# Substitutions in a minibinder against a metallo-beta-lactamase domain

The starting design is a 94-residue minibinder that lays its fifth strand along a loop of the target, a metallo-beta-lactamase domain-containing protein from Bacteroidota. All structures and binding outcomes here are computed predictions, not measurements.

Target sequence: MIKVEKFVVNPLGENSYILYDETGDCIFIDPGFYYEEEHQEIKDYVRENNLTPVKITNTHCHFDHIMGVEFVRNEFKIPFYAHAADVFWVEKAVAQGQMFGFEMNEVAPADAFLLEHEFVEFGNSRLQIIHVPGHSPGHVVFYGEKDKILIAGDVLFYGSIGRTDLPGGNYETLISNIKNKLFVLPDDTTVFCGHGPETKIGFEKRTNPFLI

Starting binder: MKIVRLSTLEELVEFLEENGIEISPKLSERNLVQLRAGDEPKIVNLEPSEEVGVKFNVSTDENGDLVIRFVDREGKIRMIITLKTDGEIEAELE

On that strand, Asn57 hydrogen-bonds to the backbone of target Ile161 and Gly162, and Val58 pairs its backbone with target Thr164. Binder Lys55 and Val71 lean on target Phe210. Elsewhere, binder Arg30 meets target His195, and binder Leu32 meets target Phe100.

## The fifth strand and neighbouring loops

The first candidate, V58R+G75M, ranks far worse than the starting design. Binder Val58 lies against target Asp165 and binder Gly75 grazes target Pro209 and Ile212, but the candidate cannot be placed reliably. Losing a strand-favoring valine or a flexible loop glycine could be responsible.

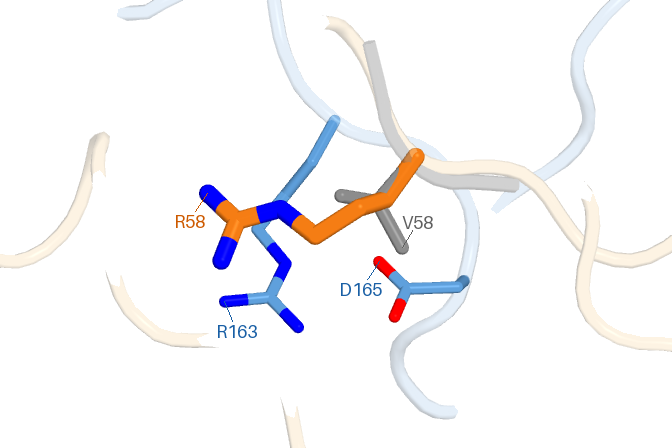
V58R beside target Arg163 and Asp165, with the old side chain gray, the new one orange and target residues blue. Only one of the repeated predictions is pictured each time, with dashes for its possible hydrogen bonds; only those that persist from model to model count as bonds in the text.

With N57R+S59N, predicted affinity is far lower. No dependable complex emerges. Arginine probably cannot reproduce the short hydrogen bonds of binder Asn57, though replacing Ser59, which sits against target Tyr171, may also contribute.

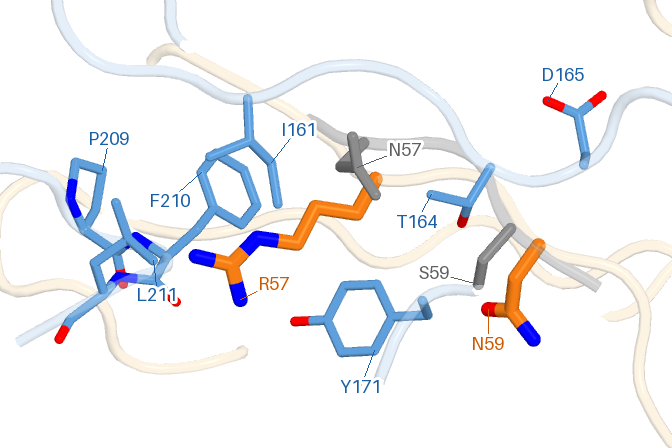
N57R+S59N laid onto the earlier pose, near target Ile161, Tyr171 and Phe210.

S28Y+S59P is expected to hurt greatly. Binder Ser28 only brushes target Pro11 beforehand, and the candidate's position is uncertain. Proline lacks a backbone NH, so at position 59 it may distort the strand that pairs with the target.

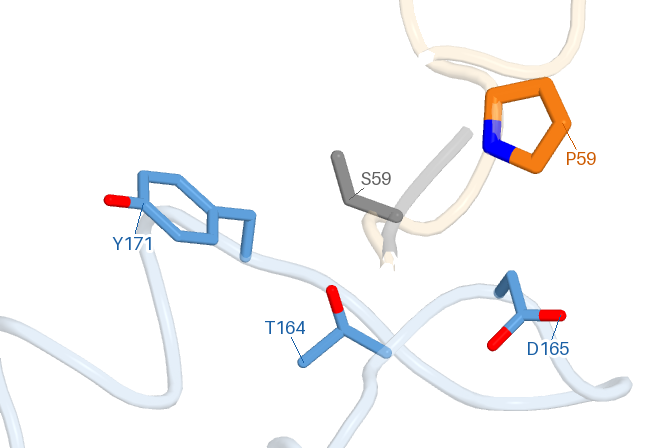
S59P laid onto the earlier pose, near target Thr164, Asp165 and Tyr171.

E29M+F56M is predicted to strengthen binding and becomes the parent sequence. Where binder Glu29 only grazes target Leu12, Met29 nestles against target Leu12, Phe63, Asp64 and Phe100, and its backbone hydrogen-bonds to target Arg163. A flexible nonpolar chain plausibly suits this largely hydrophobic pocket better than a carboxylate near Asp64. Binder position 56 keeps its faint contact with target Ser160 and Phe210, so the contacts point to Met29, although neither substitution is tested alone.

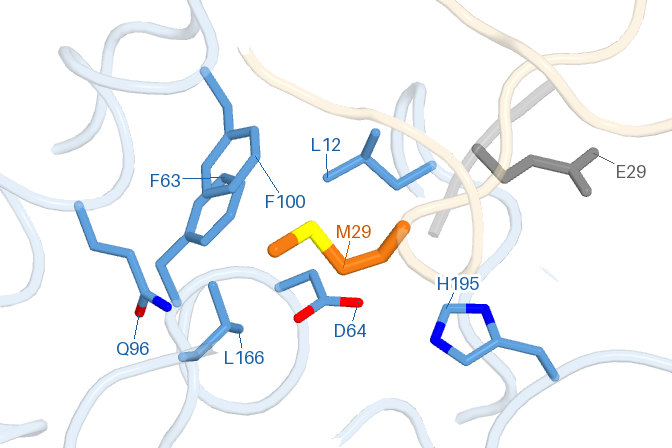
E29M, with the old binder laid onto the new pose, among target Leu12, Phe63, Asp64 and Phe100.

## The strand beside target Phe210

L27I+K55L ranks far worse than the parent sequence. At binder position 27, isoleucine loses a faint contact with target Phe102, while Leu55 keeps target Phe210 and adds Pro209. These small shifts do not explain so large a drop.

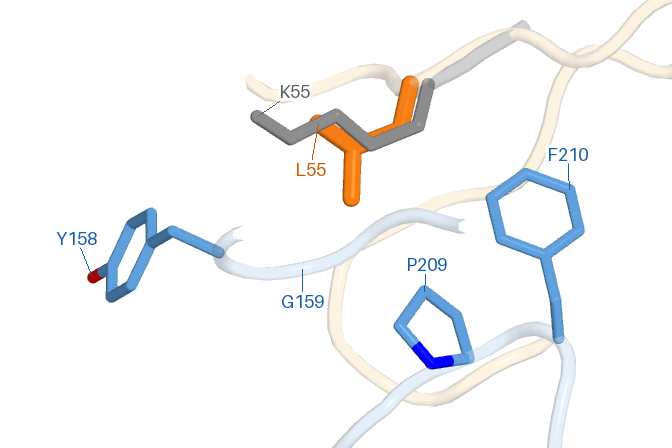
K55L beside target Tyr158, Gly159, Pro209 and Phe210.

M56W+N57I is predicted to weaken binding sharply. The candidate has no trustworthy placement. Isoleucine cannot make the side-chain hydrogen bonds of binder Asn57, and tryptophan may be too bulky at position 56. Both candidates that replace Asn57 fare badly, which suggests it matters, though each carries another substitution.

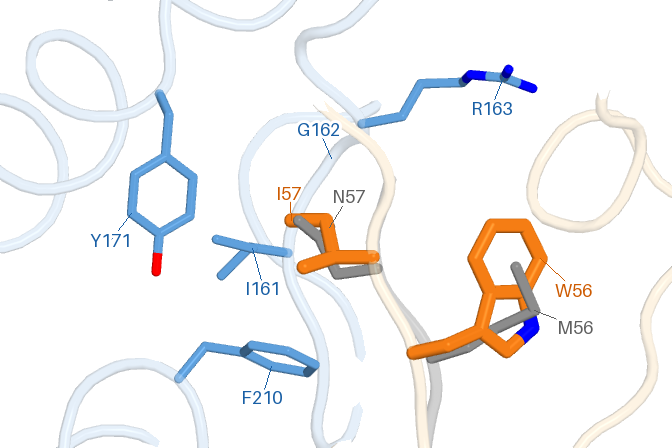
M56W+N57I near target Ile161, Gly162, Arg163 and Phe210.

K55R leaves predicted affinity about the same and is not kept. Either long, positive side chain rests against target Phe210, which may explain the tolerance. Binder Met29 loses its contact with target Leu12, at no evident net cost.

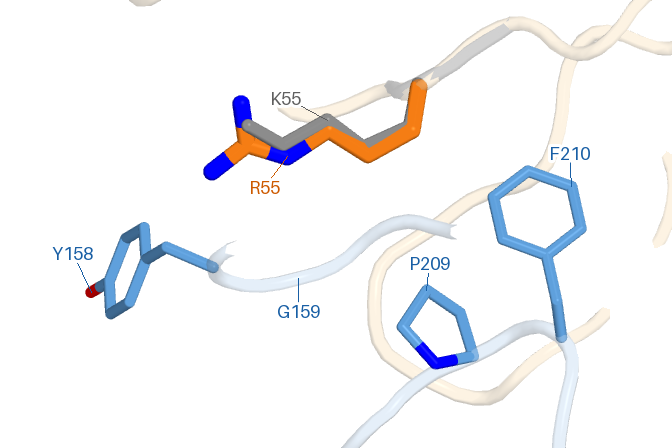
K55R beside target Gly159, Pro209 and Phe210.

## Target Asp165 and the pocket around target Leu12

For M56F+T60K, predicted affinity is lower. Binder position 56 stays marginal to the interface on reverting to phenylalanine. Binder Thr60 only skims target Thr164 and Asp165 in the parent sequence, whereas Lys60 lies against Asp165 and hydrogen-bonds to its backbone. The added contacts do not account for the decline.

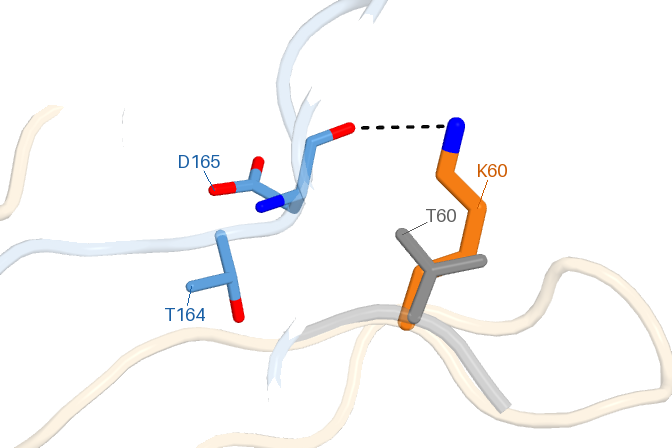
T60K beside target Thr164 and Asp165.

M29Y+T60K ranks far worse. The complex cannot be modelled with confidence. A rigid tyrosine ring may not fit the pocket that binder Met29 occupies, but Lys60, also present in the previous candidate, may share the blame.

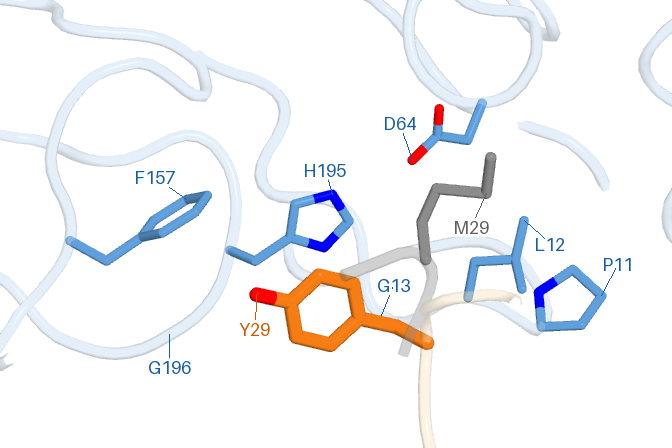
M29Y laid onto the earlier pose, near target Leu12, Asp64, Phe157 and His195.

V54L+T60S is expected to help, and both substitutions join the parent sequence. Binder Ser60 settles against target Asp165, which threonine only skims, perhaps because the smaller side chain allows a closer approach. Binder position 54 has no consistent target contact before or after, so any contribution from leucine is probably indirect.

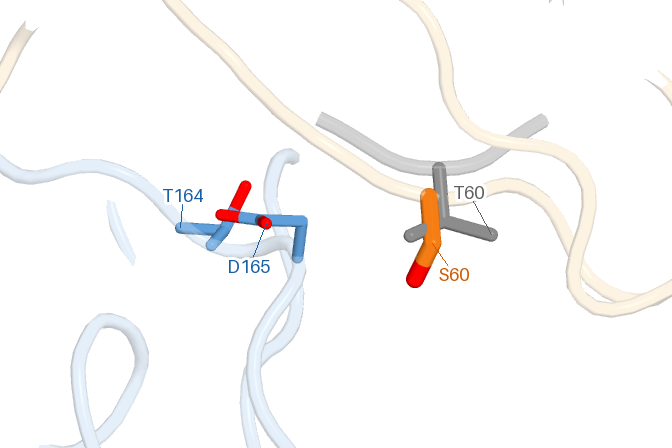
T60S beside target Thr164 and Asp165.

With L27P, predicted affinity is higher, and the proline is carried forward. Binder Leu27 rests against target Phe102 in the parent sequence, and Pro27 does the same, while binder Ser60 gains a hydrogen bond to the backbone of target Asp165. Proline restricts the backbone and may hold this loop in a shape suited to binding.

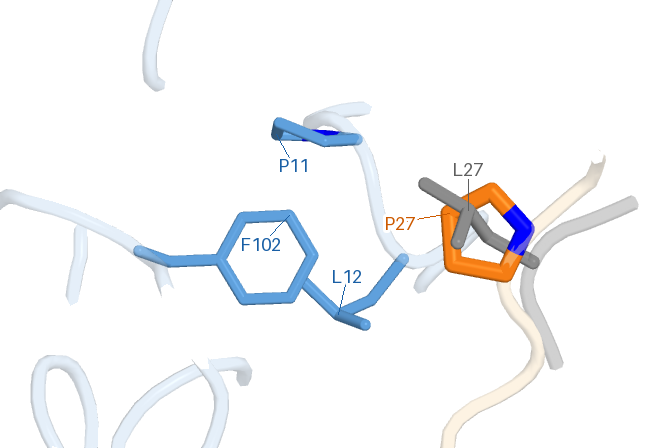
L27P near target Pro11, Leu12 and Phe102.

## Around target Arg163 and His195

V58T+D72L is predicted to weaken binding. Binder Thr58 keeps the backbone pairing and adds hydrogen bonds to target Arg163 and Asp165. Binder Met29 picks up target Asp64 and His195 relative to the parent sequence, and binder position 72 still only grazes target Pro209. The new hydrogen bonds may not repay the cost of taking a hydroxyl out of water, or the binder loop may need Asp72.

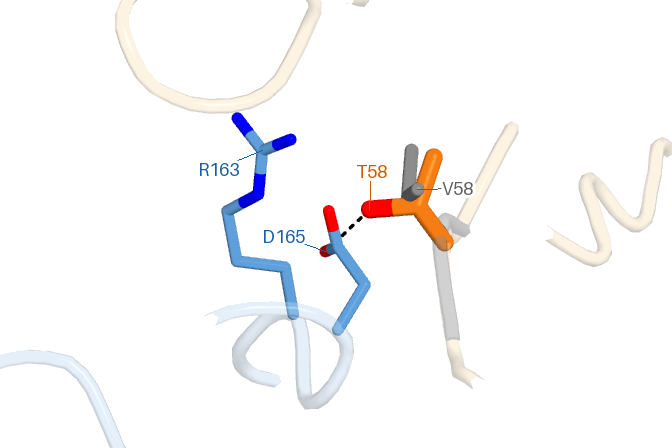
V58T beside target Arg163 and Asp165.

R30P+V58I ranks better and becomes the parent sequence. Binder Pro30 lies against target Phe157 and His195, as arginine does before it. Binder Ile58 keeps valine's contacts and also reaches target Arg163. Binder Lys55 gains target Gly159, while Ser60 loses its hydrogen bond to target Asp165. A stiffer loop, fuller nonpolar packing at position 58, or both could explain the gain.

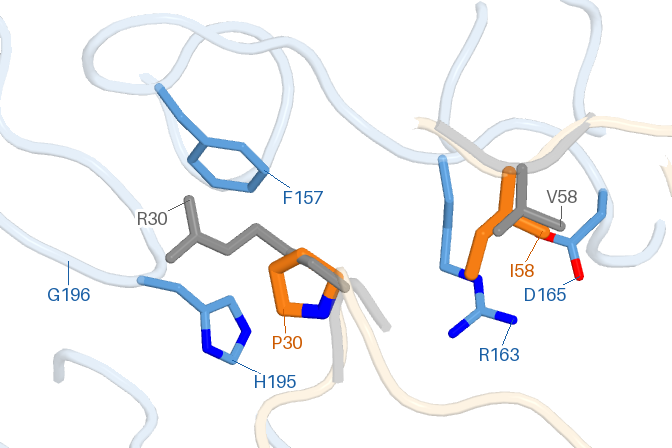
R30P+V58I near target Phe157, Arg163, Asp165 and His195.

## The rim at target Ile212

E74L ranks about level with the parent sequence, which stays as it is. Glutamate and leucine alike only brush target Ile212, so this position seems too peripheral to matter much. Binder Ser60 also slips out of close contact with target Asp165.

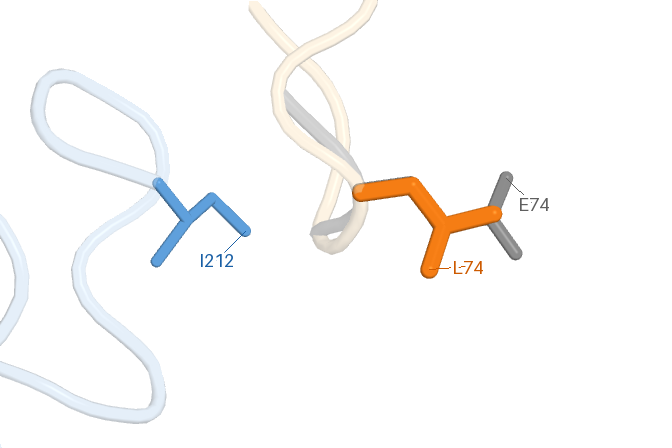
E74L beside target Ile212.

## The binder loop around Met29

S28V+L32Q is expected to hurt badly. Binder Gln32 keeps leucine's contact with target Phe100 and its backbone hydrogen bond to target Arg163. Binder position 28 shifts its light touch from target Leu12 and His195 to Pro11. Binder Met29, however, loses target Phe63, Phe100 and its own bond to Arg163, suggesting that the pair unseats it from the pocket.

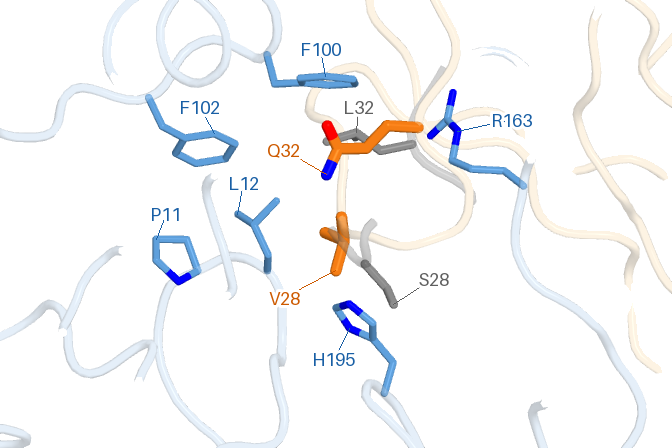
S28V+L32Q near target Pro11, Leu12, Phe100 and Arg163.

Predicted affinity is far lower for S28T+P30V. Binder Thr28 gains a backbone hydrogen bond to target Arg163, and Val30 keeps proline's partners, but binder Leu32 parts from target Phe100 and binder Ser59 from target Tyr171. Two beta-branched residues may reshape the loop enough to shift the binder.

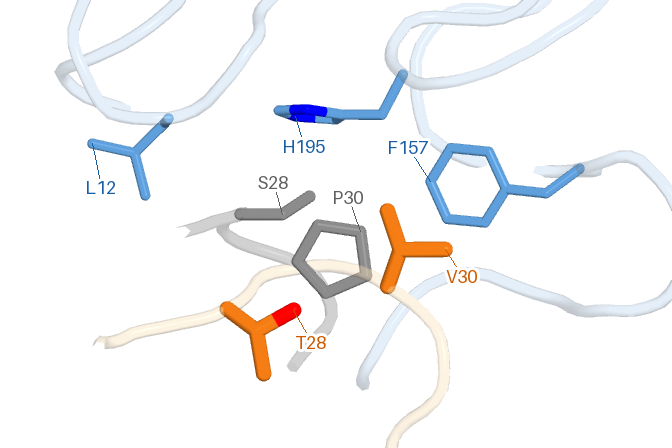
S28T+P30V near target Leu12, Phe157 and His195.

## The whole interface

The best design carries L27P+E29M+R30P+V54L+F56M+V58I+T60S. It ranks far better than the start, and its interface is predicted with confidence.

Final binder: MKIVRLSTLEELVEFLEENGIEISPKPSMPNLVQLRAGDEPKIVNLEPSEEVGLKMNISSDENGDLVIRFVDREGKIRMIITLKTDGEIEAELE

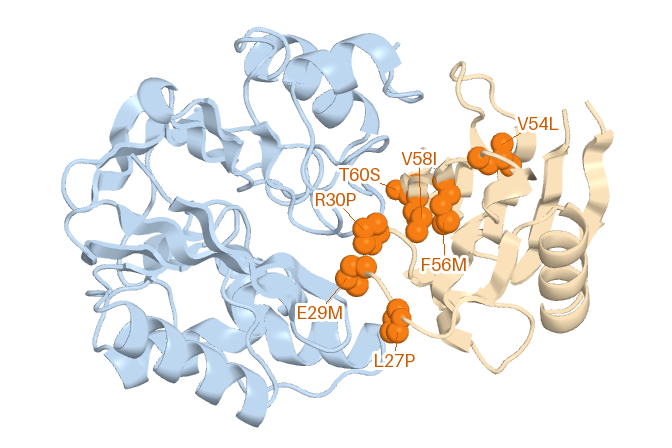
The final complex, with the target pale blue, the binder pale orange and side chains that differ from the start as orange spheres.

The predictions favor a binder with two anchors. One is the fifth strand, running along target residues 161 to 165. It has asparagine at 57 to hydrogen-bond to the target backbone, a nonpolar branched isoleucine at 58, and small serines at 59 and 60. Lysine or arginine serves at 55, joining binder Val71 against target Phe210.

The other anchor is a loop that sets a flexible, nonpolar methionine at 29 among target Leu12, Phe63 and Phe100. Binder prolines at 27 and 30 flank it and face aromatic target side chains, while binder Leu32 and Ile43 also cover target Phe100.

The predictions disfavor candidates that replace Asn57, put proline at 59, lysine at 60, tyrosine at 29 or a polar residue at 58, enlarge Ser28, or combine Ile27 with Leu55. Each of these warnings comes from paired substitutions, so individual blame is uncertain. Extra hydrogen bonds alone are a poor guide here, and the favored designs keep both anchors seated.